Scientist: The target is a Rieske (2Fe-2S) protein from Cytophagales, possibly a single domain of it, and the binder is a nanobody, numbered sequentially along its chain.

The target sequence is MIKLFSSEEEATQQVPLGKSVLLRAADANGEEEKICLSHTKDGFFAVQNTCTHAGEDLHKGFINEQNEIVCPLHSYCFNLKTGHATRGNATSLKTYRLEWKNDEATNQKALFIDL

The starting nanobody is QVQLVESGGGLVQPGGSLRLSCAASGSISSENNMGWYRQAPGKQRELVAHILRNGKTFYADSVKGRFTISRDNAKNTVYLQMNSLKPEDTAVYYCNEDSDPGFLDLDPPPESWGSWGQGTQVTVSS

Backbone model:
């Protein structure tokens, strides 16, 4: 797993509550991925950034009151925890595991992503 | 603790070339990922290029085909060869090191991501 943020404060500064950002990543094999990283009332979630309906960038959308990411092009909605389309008939989004762990270097809870 | 010192910046005309160097103290080069970031006046710091400890390289879309990152582990030094420079490349360029196995890019990068040098100015102007 790779460290994203060293604390809850840093995580919220980078992704304010109710916002989504584009995270670009590469795994140890160098495979590049675009990830929509979202901060909801239920915590942080990470899904593929490419909408499965028409390929639009999901981070340009918004998070609705049901904690779903809403695609800006045709307003398809996806559950951020599961990646499942909740409005429209679209293939599910790939999801990425996020975990809060004690960072031995700082002795603080840090947020990690599994790519 | 790693100390990073950038050099090689300067004033260059559009279409020109510069080679930046980042000298590192300590035993970091073969065990760490290395990167170049830049910050233009009034803008946030952004990724330019990254090289993983396994030698894989990544570039911002704006510099692909023009810039090349490389490393010399024997000298604990990372280089950025910048060709076909444009006025929009004007910025302070920072070297970064990181021990994570993969690579992450956010715009702007969090302050906690690795160690940073003091920067070297690159100005592209006619």
């Amino acid at each position: 797993m790779i460290k994203l943020f060293s604390s809850e404060e840093e995580a919220t500064q980078q992704v304010p509550l109710g916002k989504s950002v584009l995270l670009r990543a590469a795994d140890a094999n160098g495979e590049e991925e675009k990830i929509c990283l979202s901060h909801t009332k239920d915590g942080f979630f990470a899904v593929q950034n490419t909408c499965t309906h028409a390929g639009e960038d999901l981070h340009k959308g918004f998070i609705n009151e049901q904690n779903e990411i809403v695609c800006p092009l045709h307003s398809y909605c996806f559950n951020l925890k599961t990646g499942h389309a909740t409005r429209g008939n679209a293939t599910s989004l790939k999801t990425y595991r996020l975990e809060w762990k004690n960072d031995e270097a700082t002795n603080q809870k840090a947020l990690f992503i599994d790519l | 603790q790693v100390q990073l010192v950038e050099s090689g910046g300067g004033l260059v005309q559009p279409g020109g070339s510069l080679r930046l160097s980042c000298a590192a103290s300590g035993s970091i080069s073969s065990e760490n990922n290395m990167g170049w970031y830049r910050q233009a006046p009034g803008k946030q710091r952004e990724l330019v290029a990254h090289i993983l400890r396994n030698g894989k390289t990544f570039y911002a879309d704006s510099v692909k085909g023009r810039f090349t990152i490389s490393r010399d582990n024997a000298k604990n030094t990372v280089y950025l060869q910048m060709n076909s420079l444009k006025p929009e490349d004007t910025a302070v360029y920072y070297c970064n090191e990181d021990s994570d196995p993969g690579f992450l890019d956010l715009d702007p990068p969090p302050e906690s991501w690795g160690s940073w040098g003091q920067g070297t100015q690159v100005t592209v102007s006619s």

Where does it sit?

Colleague: Against the target's strands Ile2 to Phe5 and Val21 to Ala26, the loop from Asp27 to Glu32, and helical Glu10 and Gln14. The nanobody's CDR3 lies along the strands, while CDR2 meets the loop. All structures and outcomes here are computed, not measured.

Scientist: The starting design is our reference until a variant beats it. Binder Phe58 rests on target Ala26 and Gly30, and binder Ser112 hydrogen-bonds to Glu10. Does the F58G, S112T variant retain less affinity?

Colleague: Yes, far less is predicted, and it has no reliable placement. Glycine removes an aromatic surface and threonine may crowd a hydrogen bond, but either replacement could be responsible.

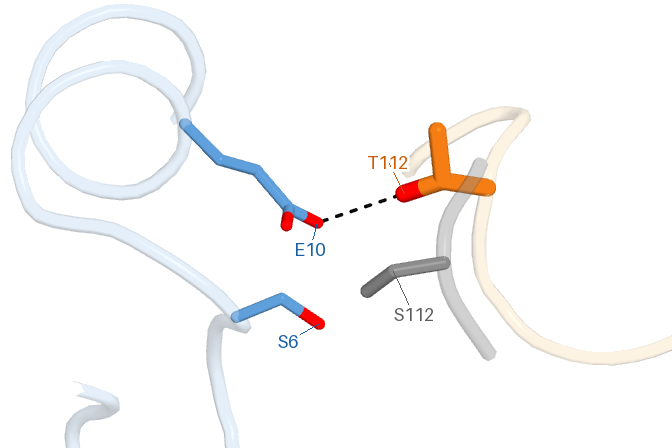
S112T near target Ser6 and Glu10, with the old side chain gray, the new one orange and target residues blue. These views use one predicted model apiece and draw its polar contacts as dashes; the text follows the consensus of the predictions, so the two can differ.

Scientist: Binder Pro108 only grazes target Gln14. Say what P108D does to the interaction.

Colleague: It loosens the modelled interaction. A backbone hydrogen bond to Gln14 appears, but binder Leu104 loses contact with Ala25. Proline's rigid ring may help shape CDR3.

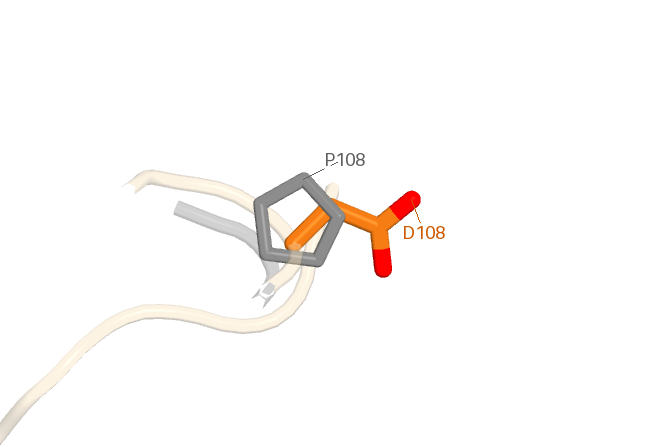
P108D, with no target residue close enough to draw.

Scientist: Binder Leu106 nestles against target Phe5 and Leu23. So if I introduce L106Y, does binding go down?

Colleague: Yes, predicted binding drops sharply, leaving no trustworthy arrangement. This hydrophobic patch probably suits leucine's shape better than a larger, rigid ring.

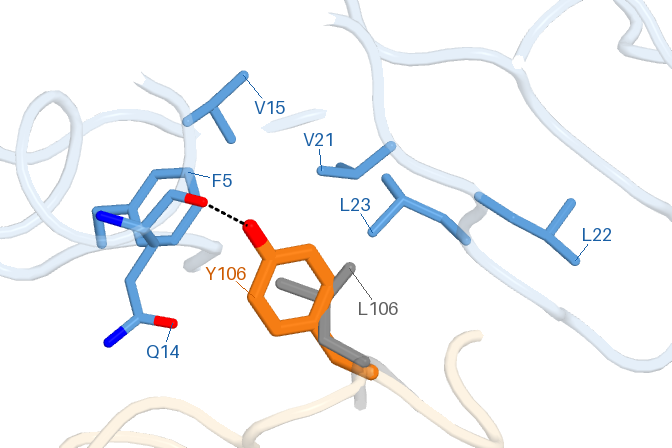
L106Y with target Phe5, Gln14, Val15 and Val21 to Leu23.

Scientist: Binder Asp105 makes a backbone-to-backbone hydrogen bond with target Arg24, and binder Glu111 brushes Glu10. Should D105L with E111D be considered a gain-of-binding variant?

Colleague: No, it is predicted to lose binding, and its position is uncertain. Leucine gives up a negative charge beside Arg24, which might matter, though the shorter acid at 111 could contribute too.

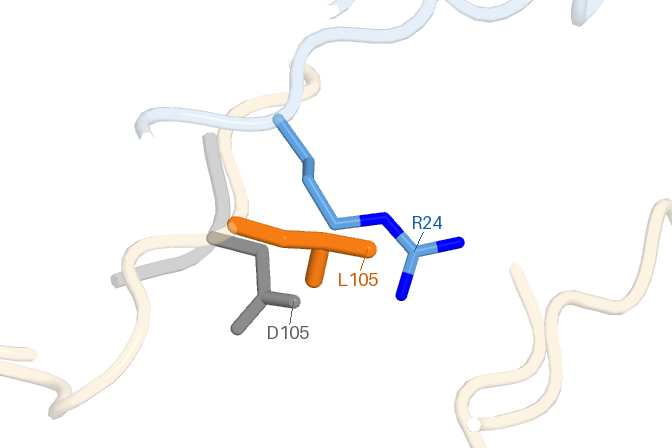
D105L beside target Arg24.

Scientist: Binder Lys56 leans on target Gly30, and Leu106 on Phe5 and Leu23. Does K56M with L106F improve binding?

Colleague: No, predicted binding is much worse, with no dependable fit. Methionine removes a charge near an acidic target loop, and phenylalanine puts a ring at 106. This pair cannot separate the effects.

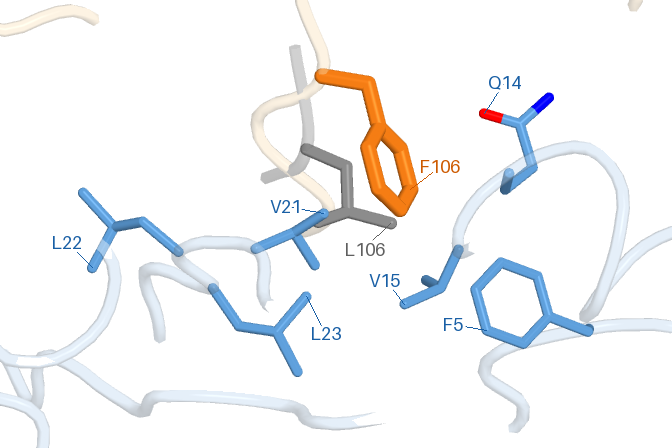
L106F with target Phe5, Gln14, Val15 and Val21 to Leu23.

Scientist: Binder Leu52 has only glancing contact with target Asp27. Does the L52V variant retain less affinity than the reference?

Colleague: No, predicted affinity is about the same, so the reference keeps leucine. Valine makes no lasting target contact, and presumably there was little to lose.

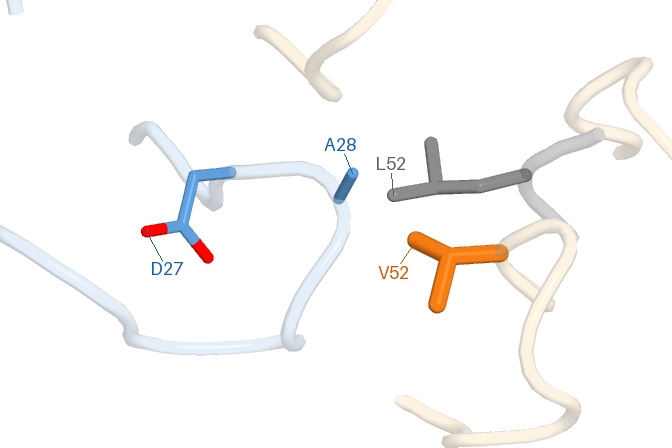
L52V near target Asp27 and Ala28.

Scientist: Binder Pro110 sits against target Phe5, Glu10 and Gln14. Say what P110N does to the interaction.

Colleague: It loosens the predicted interaction, and the complex is poorly defined. Asparagine is polar and more flexible, so it may sacrifice both packing and loop shape.

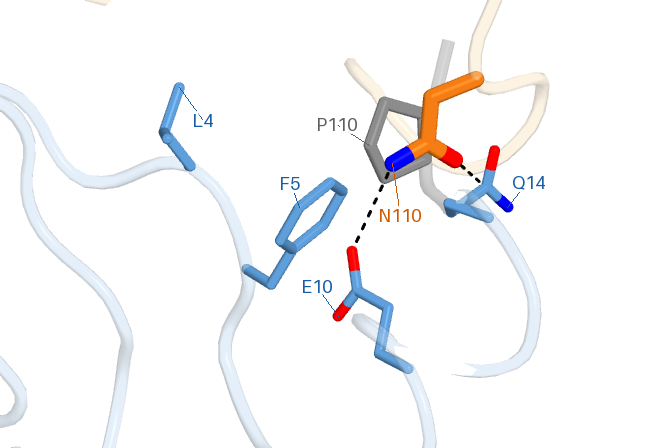
P110N with target Leu4, Phe5, Glu10 and Gln14.

Scientist: So if I introduce P110I at that same contact, does binding go down?

Colleague: Yes, it is expected to drop, again without a convincing placement. Since polar and hydrophobic replacements both lose ground, proline's compact shape or backbone constraint probably matters.

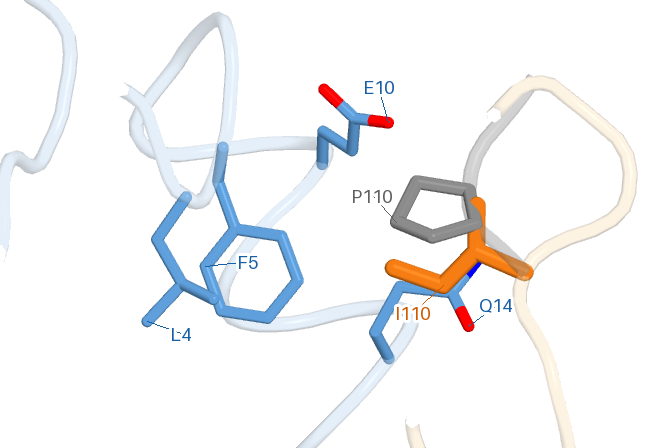
P110I with target Leu4, Phe5, Glu10 and Gln14.

Scientist: Binder Leu104 contacts target Ile2, Leu4, Leu23 and Ala25. Should L104V be considered a gain-of-binding variant?

Colleague: Yes, it gains predicted binding and becomes the reference. Valine keeps Ile2, Leu4 and Leu23 but lets go of Ala25, while binder Pro101 gains a backbone hydrogen bond with Ala28. Valine is smaller and favors an extended backbone, which may seat CDR3 better along the strand.

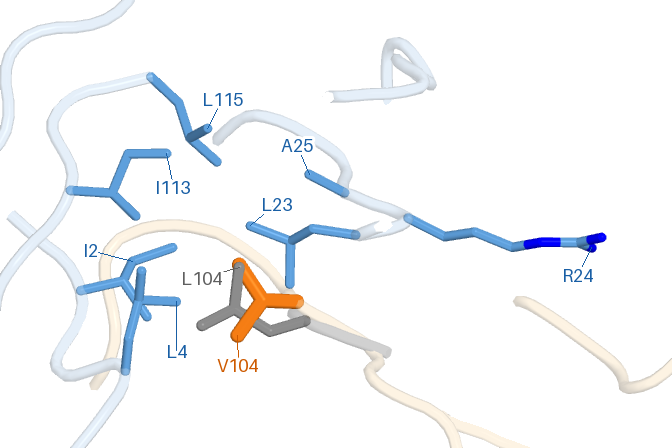
L104V among target Ile2, Leu4, Leu23 to Ala25, Ile113 and Leu115.

Scientist: Binder Gly102 lightly touches target Ile2 and Ala26 to Ala28. Does G102A improve binding?

Colleague: No, it makes predicted binding far worse. Ala102 forms a backbone hydrogen bond with Ala26, but binder Pro101 loses Ile2 and its bond to Ala28, and Val104 loses Leu4. The loop may need glycine's small size or unusual backbone angles.

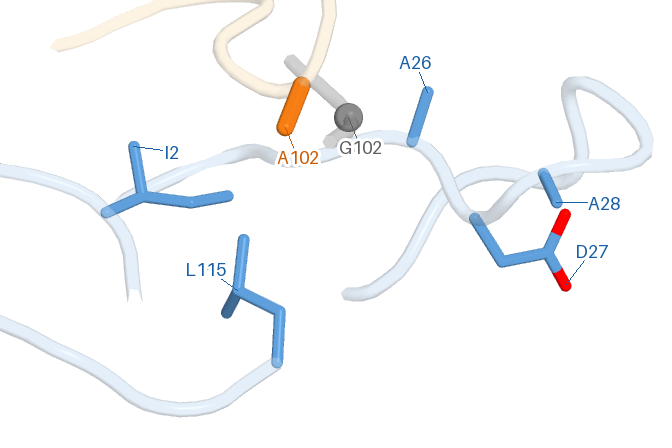
G102A with target Ile2, Ala26 to Ala28 and Leu115.

Scientist: Binder Pro101 lies against target Met1 and Ile2, besides its backbone bond to Ala28. Does the P101A variant retain less affinity?

Colleague: Yes, it retains less in the prediction. Alanine has no persistent target contact, binder Phe58 loses Gly30, and Val104 loses Leu4. Proline likely helps position its neighbors as well as touching the target.

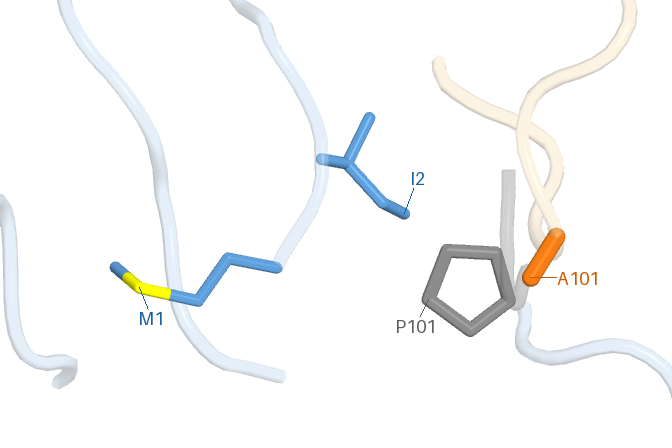
P101A near target Met1 and Ile2.

Scientist: Binder Asp105 pairs with the backbone of target Arg24, and Ser112 hydrogen-bonds to Glu10. Say what D105I with S112H does to the interaction.

Colleague: It greatly loosens the modelled interaction, and no clear binding arrangement emerges. Losing the acid or enlarging the serine could each hurt, but neither is tested alone.

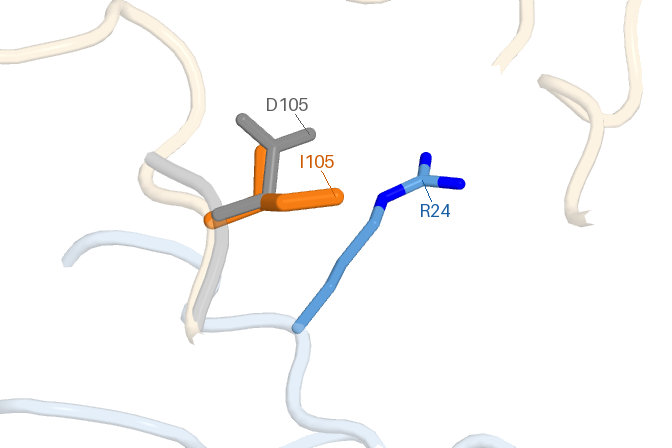
D105I beside target Arg24.

Scientist: Binder Phe58 now touches target Ala26, Gly30 and Glu32. Binder Phe103 rests on Ala26 and hydrogen-bonds to it through the backbone. So if I introduce F58W and F103Y, does binding go down?

Colleague: Yes, computed binding drops steeply, with no credible placement. Both side chains stay aromatic but grow and gain a polar group. They may crowd the area around Ala26, though either one could be the cause.

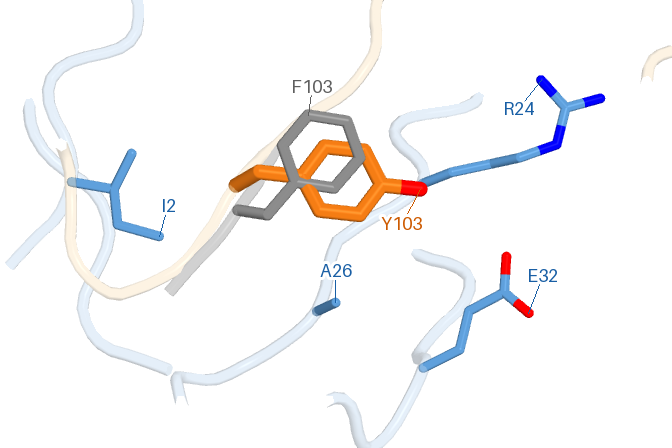
F103Y with target Ile2, Arg24, Ala26 and Glu32.

Scientist: Binder Met34, in CDR1, makes no lasting target contact, and binder Asp100 touches Ile2. Should M34R with D100R be considered a gain-of-binding variant?

Colleague: Yes, the predicted gain is large, and both replacements join L104V in the reference. Arg100 lies against target Lys3 and hydrogen-bonds to its backbone, while Arg34 stays off the target. In CDR2, Leu52 meets Ala28, Lys56 bonds to the Gly30 backbone, and the Tyr59 backbone bonds to Arg24. Meanwhile binder Phe58 loses Gly30, and Pro101 loses Ile2 and its Ala28 bond.

Arginine's reach may let it use the strand's exposed backbone, and added positive charge may suit this acidic target. Still, the gain belongs to the pair, since an indirect effect of Arg34 cannot be excluded.

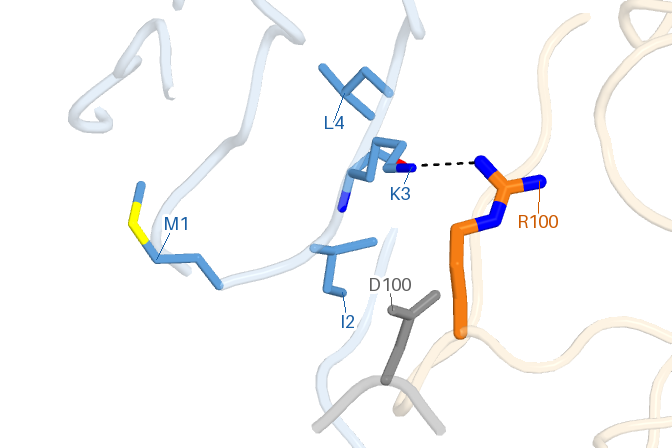
D100R with target Met1, Ile2, Lys3 and Leu4.

Scientist: Binder Phe103 now covers target Arg24, Ala25, Ala26 and Glu32, keeping its backbone bond to Ala26. Does F103K improve binding?

Colleague: No, modelled binding is much worse. Lysine keeps the backbone bond but loses the packing, and the new CDR2 contacts of Leu52, Lys56 and Tyr59 disappear. Binder Val104 reaches Ala25, Leu106 reaches Gln14, and Asp107 forms a salt bridge with Arg24, yet these do not compensate. The flat ring probably helps seat both loops.

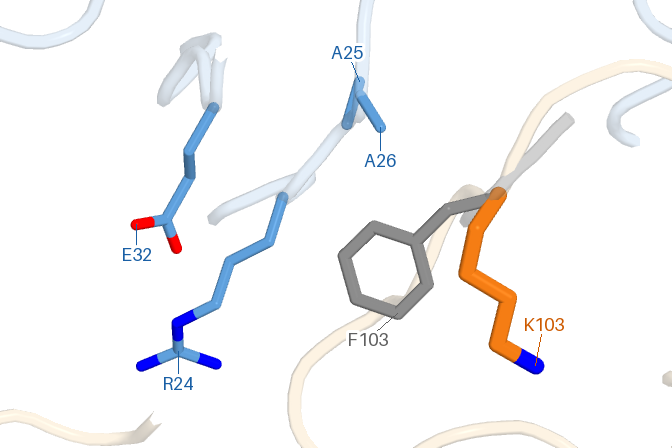
F103K with target Arg24 to Ala26 and Glu32.

Scientist: Binder Phe58 shares target Ala26 and Glu32 with Phe103. Does the F58V, F103E variant retain less affinity?

Colleague: Yes, far less is expected, and its placement is unresolved. Both rings vanish and an acid arrives near Glu32. That fits a need for phenylalanine at 103, without revealing what valine does alone.

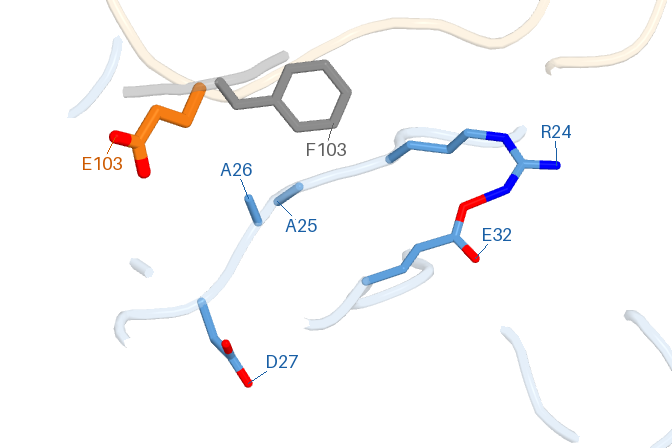
F103E with target Arg24 to Asp27 and Glu32.

Scientist: Binder Leu106 still rests on target Phe5 and Leu23. Say what L106F alone does to the interaction.

Colleague: It loosens the predicted interaction considerably. The ring keeps those partners and adds Gln14, Val15 and Val21. Binder Lys56 settles against Gly30, Arg100 touches Ile2, and Pro101 regains its Ala28 bond. However, binder Phe103 loses Arg24 and Ala25, and Leu52 loses Ala28. The extra bulk seems to shift CDR3, so touching more of the target need not mean fitting it better.

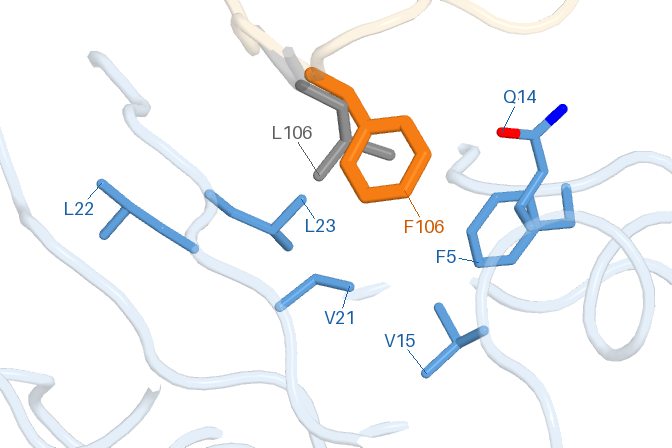
L106F with target Phe5, Gln14, Val15 and Val21 to Leu23.

Scientist: Which design comes out best overall?

Colleague: The one carrying M34R, D100R and L104V. Its modelled interface is confident, and its predicted binding is far better than the start's.

Its sequence is QVQLVESGGGLVQPGGSLRLSCAASGSISSENNRGWYRQAPGKQRELVAHILRNGKTFYADSVKGRFTISRDNAKNTVYLQMNSLKPEDTAVYYCNEDSRPGFVDLDPPPESWGSWGQGTQVTVSS

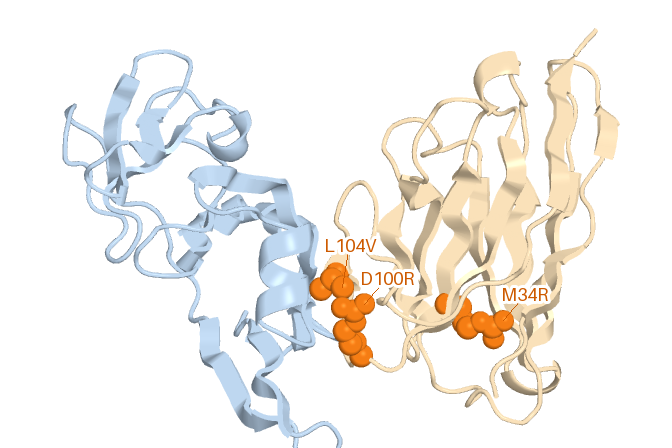
The whole final complex, with the target pale blue, the binder pale orange and side chains that differ from the start as orange spheres.

Scientist: So what does this target want from a binder?

Colleague: The predictions favor a CDR3 that pairs with the target strand, through backbone bonds from Phe103 to Ala26 and from Asp105 to Arg24. They favor phenylalanine at binder position 103, compact valine at 104 against Ile2, and leucine at 106 against Phe5 and Leu23. Gly102 and the prolines at 101, 108 and 110 appear to preserve the loop's shape. Arginine at 100, reaching the Lys3 backbone, is favored in combination with arginine at 34.

Other contacts look worth keeping, although no single replacement tests them. Binder Asp105 and Lys56 form salt bridges with target Arg24 and Glu31, respectively, and Phe58 covers Ala26 and Glu32. Binder Asn54 hydrogen-bonds to the Ala28 backbone, Ser112 to Glu10, and Trp113 to the Leu4 backbone.

The predictions argue against aromatic rings at 106, charge at 103, added bulk at 102 and replacing those prolines. A new contact is unlikely to pay if it unseats the packing around it.